The target is a LexA repressor DNA-binding domain-containing protein from Domibacillus, possibly just one domain of it. The site is mostly helical and brings together residues from near both ends of the chain.

Target sequence: MLKQLSARQQKMLLYINEFVRTKNYPPTIREIGEAVELKSASTVKGHLDRLKESGYVTWEDRKPRTLRVTEKFIL

The binder is a nanobody, numbered sequentially rather than by an antibody scheme, and starts as: QVQLVESGGGLVQAGGSLRLSCAASGFTISRAIMYWYRQAPGKEREWVAAIVARFDFIEYADSVKGRFTISRDNAKNTVYLQMNSLKPEDTAVYYCYVQRRRDYWGQGTQVTVSA

Co-folded model of the target and the binder:
Amino acid sequence: MLKQLSARQQKMLLYINEFVRTKNYPPTIREIGEAVELKSASTVKGHLDRLKESGYVTWEDRKPRTLRVTEKFIL
Amino acid sequence: QVQLVESGGGLVQAGGSLRLSCAASGFTISRAIMYWYRQAPGKEREWVAAIVARFDFIEYADSVKGRFTISRDNAKNTVYLQMNSLKPEDTAVYYCYVQRRRDYWGQGTQVTVSA
């Protein structure tokens, strides 16, 4: 559902995508939190879990630094 | 074939205004994330503004907030950057950018702001 993303979640997606695109590795939970003004790592992780469930981000379990934004957001 | 063509650059005095256009073809901007970047001589290309068209979400670099406005006209498949209160530091080549399945850049338009 296109209107299900909050402004903070959209900022989070835009930040992650730009970071991966320019750095070729994902930002940390802390960096994401700072970018969207969330101090709690668990709150950031909660948003990321919901975004993964909705198909907007993905990562490989047990592999560090595999977080990325999917084509669902980009295309 | 995806293409981006920027226009509207030029020479302007400090304090002046310019409006840049980015005409897109090969895709519809209404579902894309459209970006403006700029590159000053001897410097790295830097992000200026983005519009997530599907959600009407807009973000700006801190250096341009309050002075620049990104907008779009879906019927013309065109993105705009209105630049007000221009400073010599804004002098750069301005690029339109879109990420599809790969990166697409326009060829850029020169903006020169004189003191």

Every structure and effect here comes from comparing computed models, not from measurement. Each design makes swaps in the incumbent, the best binder so far.

Would I58R, in CDR2, hurt how this binder sticks to the target?

Prediction: No, it should help. Neither side chain touches the target steadily, so the benefit is probably indirect. Binder D103 gains a salt bridge to target R21, while binder R54 loses its hydrogen bond to the target's L75 backbone and binder F55 leaves target F73. I58R is carried forward.

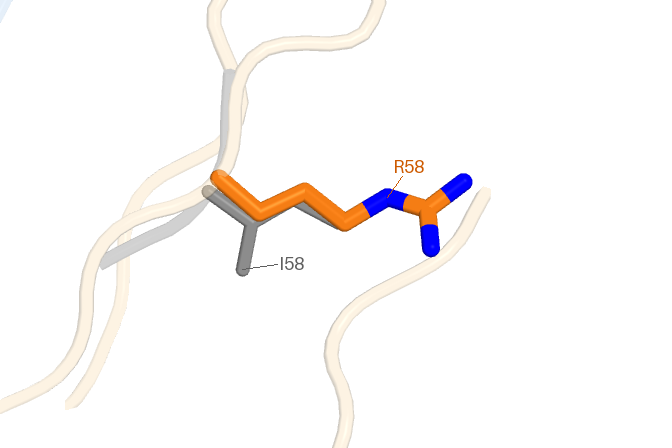
I58R is shown with the old side chain gray and the new one orange; target residues, blue in close-ups, are too distant to appear here. These views use one predicted model apiece and draw its polar contacts as dashes; the text counts only contacts that most of the models share.

Quick check on V52S with R54L, both in CDR2: gain, loss, or wash?

Prediction: A large loss. In the incumbent, V52 rests against target L14 and F73, and R54 hydrogen-bonds to the backbone of target K72. The new design cannot be placed reliably. Losing either the nonpolar contact or the hydrogen-bond donor could be responsible.

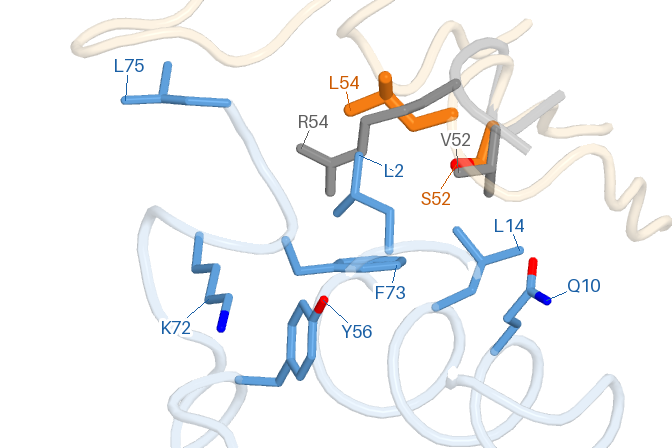
V52S and R54L are shown with target residues including L14, K72 and F73.

How does a design with Y35H in CDR1 and F55R in CDR2 compare with the incumbent?

Prediction: It probably outperforms it. Y35 lies against target L14 and E18, whereas H35 keeps to E18 and hydrogen-bonds to it. Position 55 leaves target L2, L5 and Q10 to touch target F73 and bond to the backbone there and at K72.

The binder shifts, gaining contacts at target I74 and L75 but losing others, including the bond from its Y37 to target E18. Both swaps are kept, and neither can be credited alone.

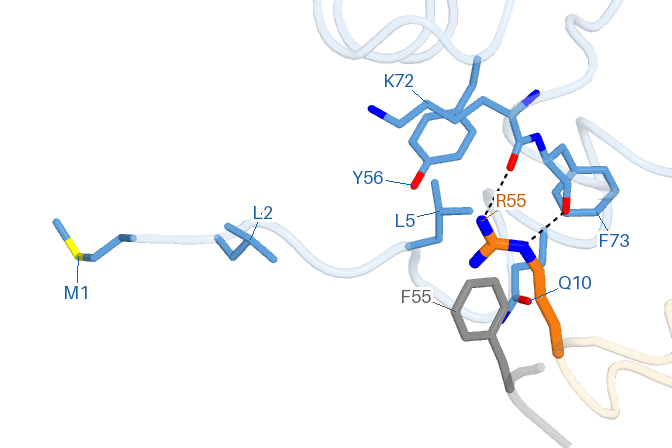
F55R is shown with target residues including L2, Q10, K72 and F73.

Would the CDR2 swaps R55P and F57W weaken binding?

Prediction: Yes, they are predicted to hurt badly. No reliable binding mode emerges. Proline cannot reproduce R55's bonds to the target backbone and may distort the loop. Tryptophan may be too bulky where F57 meets target Q10, K11 and L14.

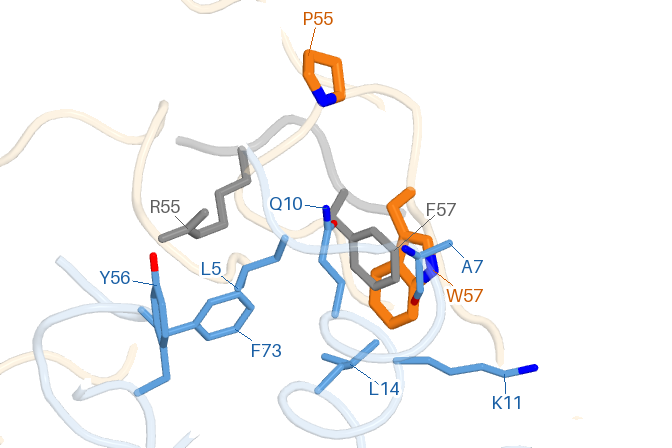
R55P and F57W are shown with target residues including Q10, K11, L14 and F73.

Is R55T alone a gain, a loss, or a wash?

Prediction: A gain. Threonine gives up the backbone bonds to target K72 and F73, settling against target L2, K3 and Q10 and hydrogen-bonding to Q10. The binder shifts again: its I33 regains target F73, its V52 regains target L14, and its Y37 replaces H35 in bonding to target E18. A small polar side chain seems to suit this arrangement. T55 joins the incumbent.

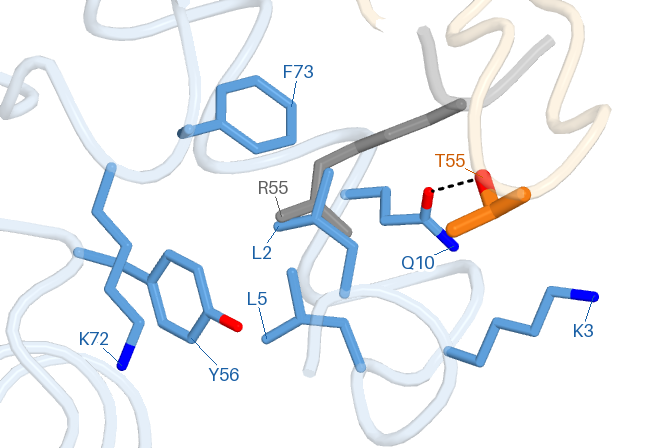
R55T is shown with target residues including L2, K3, Q10 and F73.

How do V52P and E59D, in CDR2, fare against the incumbent?

Prediction: They probably underperform it by a wide margin. With V52's nonpolar packing and E59's salt bridge to target K11 both disturbed, the binder finds no convincing position. Aspartate keeps the charge but may not reach the lysine, and proline may strain the backbone.

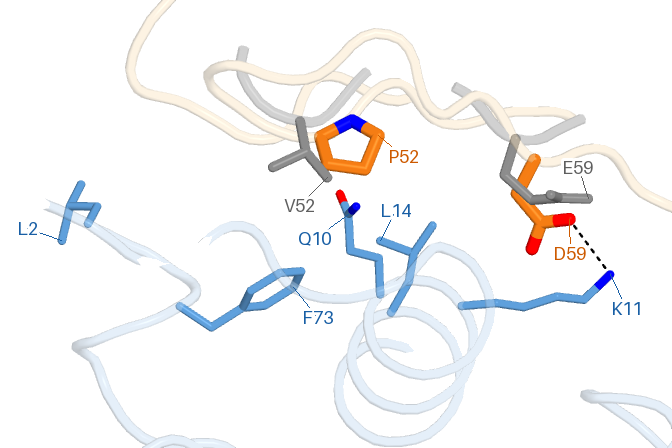
V52P and E59D are shown with target residues including K11, L14 and F73.

Would R100P, in CDR3, loosen the binder's hold?

Prediction: Yes, a severe loss is expected. R100 lies against target L75, while proline only grazes target I74 and L75. The long arginine side chain probably supplies useful packing, and proline may also force an unsuitable loop shape.

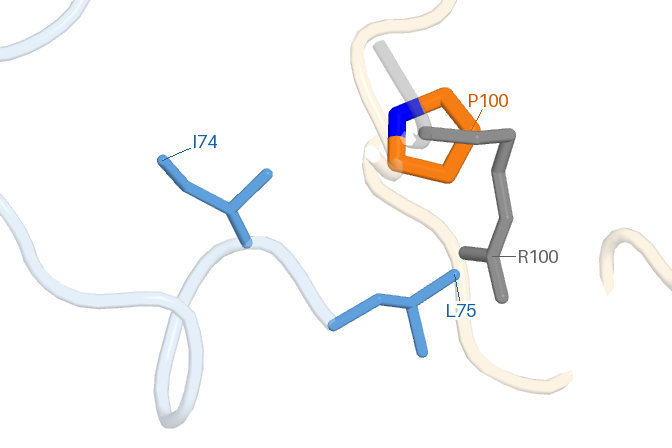
R100P is shown with target I74 and L75.

Quick check on I33V in CDR1 with T55F in CDR2: gain, loss, or wash?

Prediction: A loss. Valine, a carbon smaller, keeps target F73 but no longer reaches target L14. Phenylalanine touches target L5 and Q10, but gives up target L2, K3 and the hydrogen bond to Q10. Either could cost more than binder A50's new contact with target L14 returns.

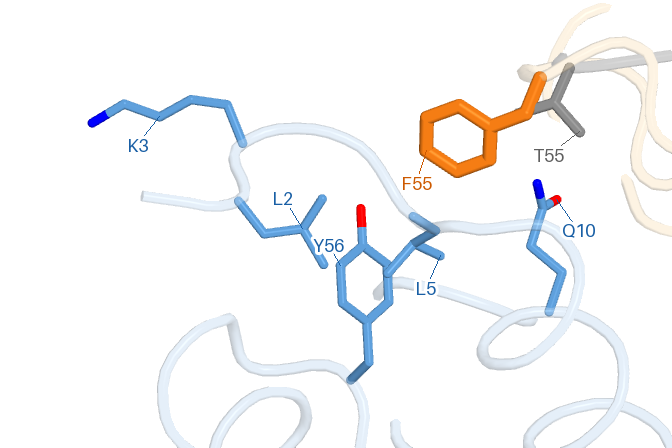
T55F is shown with target residues including L2, K3, L5 and Q10.

How does the CDR3 pair R100M and R101I compare with the incumbent?

Prediction: It probably underperforms it. Both arginines rest on target L75, and R101 also forms a salt bridge with target E71. Their replacements merely brush L75, and the bridge disappears. Making side chains more hydrophobic does not ensure that they pack against a nearby leucine.

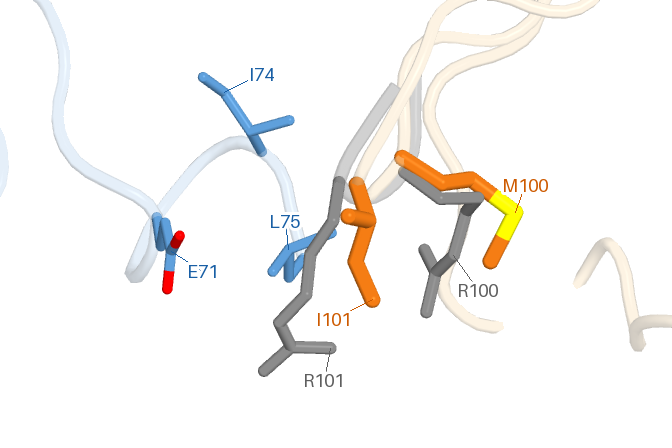
R100M and R101I are shown with target E71, I74 and L75.

Would R54L with T55I hurt how the binder sticks?

Prediction: Yes, it is predicted to hurt greatly. R54 touches target L2 and bonds to the target's K72 backbone, while T55 bonds to target Q10. Neither new side chain can form hydrogen bonds, which may explain why this design has no dependable placement.

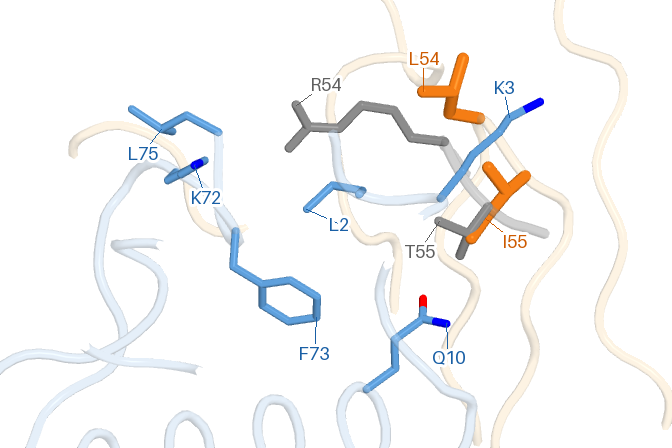
R54L and T55I are laid onto the earlier design's pose, with target residues including L2, Q10 and K72.

R31K in CDR1 with Y97F in CDR3: gain, loss, or wash?

Prediction: A gain. Position 31 only skims target L75 before and after. F97 keeps tyrosine's packing against target R21 but loses its hydrogen bond, so that bond appears dispensable. The contacts do not explain the improvement. Both swaps enter the incumbent.

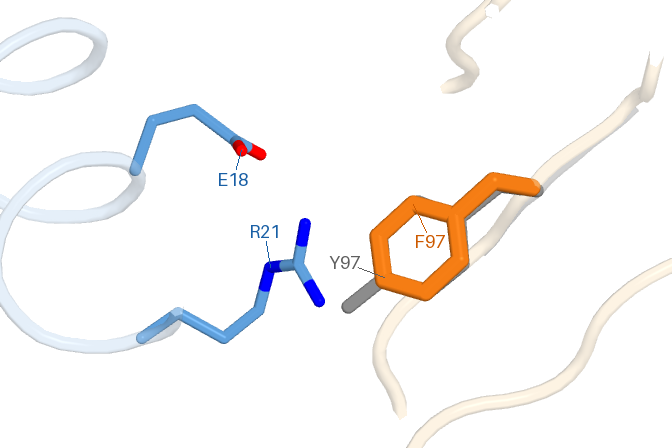
Y97F is shown with target E18 and R21.

How does F57S measure up to the incumbent?

Prediction: It probably falls far short. The F57 ring spans target A7, Q10, K11 and L14, along one face of a helix. Serine is likely too small and polar to cover that surface, and the modelled complex becomes unreliable.

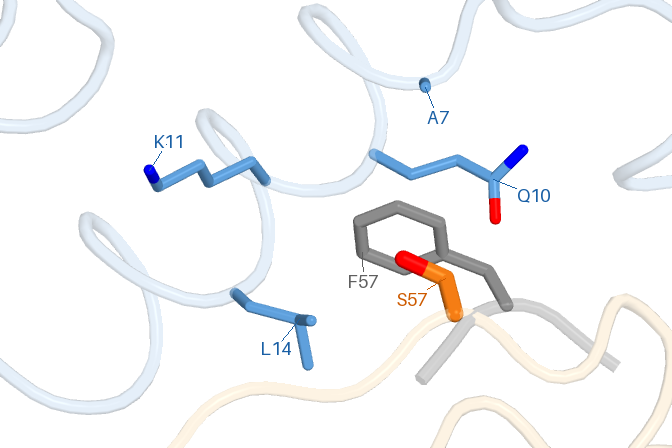
F57S is shown with target A7, Q10, K11 and L14.

Would V52T weaken binding?

Prediction: Yes, it should weaken it sharply. Threonine resembles valine in shape, retains target L14 and F73, and even adds a hydrogen bond to target Q10. However, binder T55 loses its packing against Q10, and binder R101 its packing against target L75. A hydroxyl may be poorly suited to this nonpolar patch, or may disturb its neighbors.

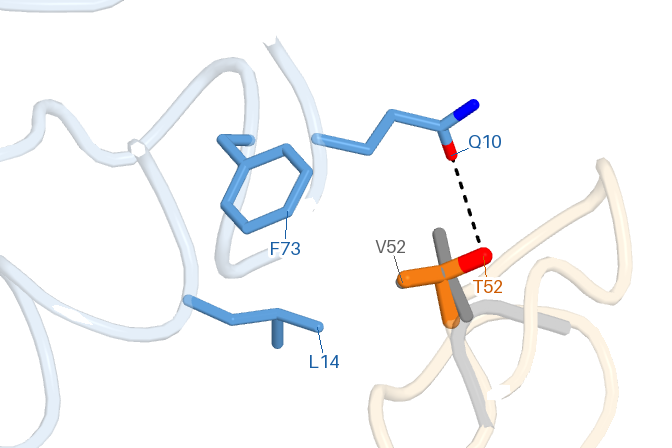
V52T is shown with target Q10, L14 and F73.

Quick check on K31Q with I33M, both in CDR1: gain, loss, or wash?

Prediction: A loss. Position 31 stays at the fringe of target L75, methionine meets target L14 and F73 as isoleucine does, and binder A50 also reaches L14. The contacts show no clear cause, though flexible methionine may fit less snugly.

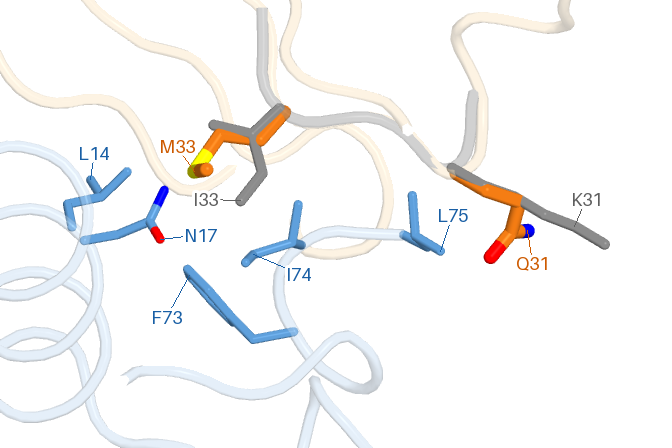
K31Q and I33M are shown with target residues including L14, F73 and L75.

How does restoring starting residues with K31R and H35Y compare with the incumbent?

Prediction: It probably matches it. Tyrosine sits against target L14, which histidine hardly reaches, and position 31 remains marginal at target L75. The added packing brings no evident benefit, and the incumbent stays.

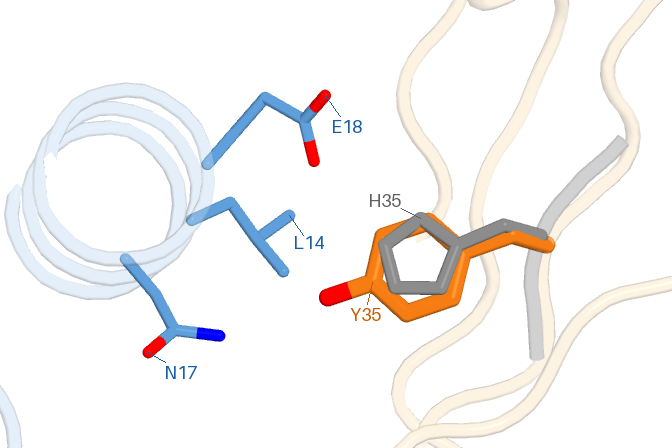
H35Y is shown with target L14, N17 and E18.

Would R101W hurt the binder's grip?

Prediction: No, likely no real effect. Tryptophan loses the salt bridge to target E71 and the contact with target L75, while binder A50 picks up target L14. R101 thus seems replaceable, hinting that the earlier paired CDR3 loss owes more to position 100. The swap is not kept.

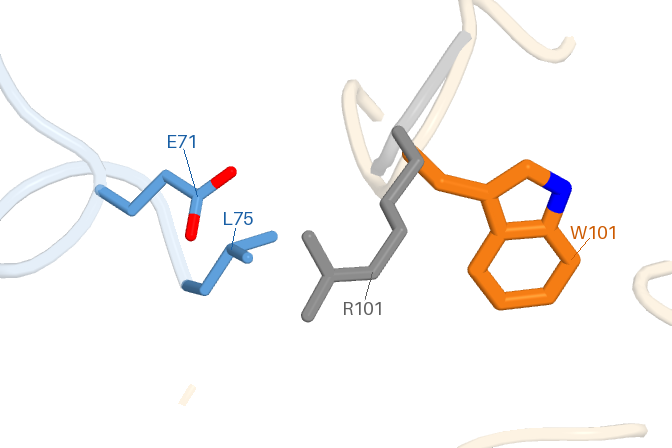
R101W is shown with target E71 and L75.

Is I33L a gain, a loss, or a wash?

Prediction: A loss. Leucine keeps target L14, now also touched by binder A50, but lets go of target F73. Since leucine and isoleucine are the same size, the position of the branch probably matters.

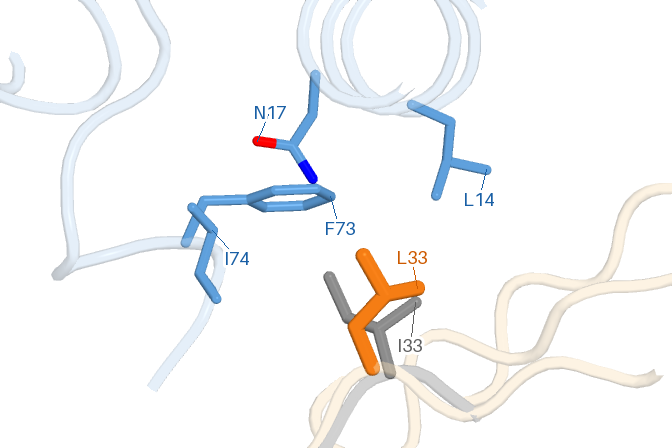
I33L is shown with target L14, N17, F73 and I74.

The best design overall carries R31K, Y35H, F55T, I58R and Y97F, and is predicted to bind far better than the start, with a confidently modelled interface.

Final sequence: QVQLVESGGGLVQAGGSLRLSCAASGFTISKAIMHWYRQAPGKEREWVAAIVARTDFREYADSVKGRFTISRDNAKNTVYLQMNSLKPEDTAVYYCFVQRRRDYWGQGTQVTVSA

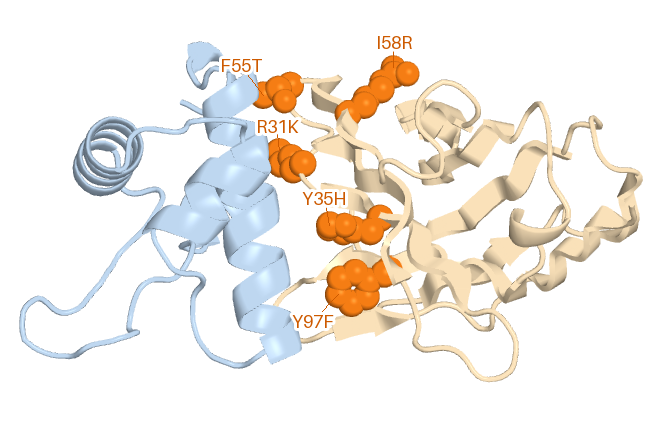
The final complex is shown with the target pale blue, the binder pale orange and the side chains that differ from the start as orange spheres.

The predictions favor a closely fitted nonpolar core, with binder I33 and V52 against target L14 and F73, and the ring of binder F57 along the target helix from A7 to L14. Around it, they favor a small hydrogen-bonding threonine at binder position 55 for target Q10, and arginine at 100 for target L75. Binder R54, which bonds to the backbone at the target's C terminus, and binder E59, which pairs with target K11, also look worth keeping, though neither is changed alone. Target R21 is met by the binder's aromatic F97, hydrogen-bonding Y37 and acidic D103.

Binder positions 31, 35 and 101 appear more tolerant. The predictions disfavor polar residues at 52, a small residue at 57, reshaping I33, making 54 and 55 both nonpolar, and every design with proline at 52, 55 or 100.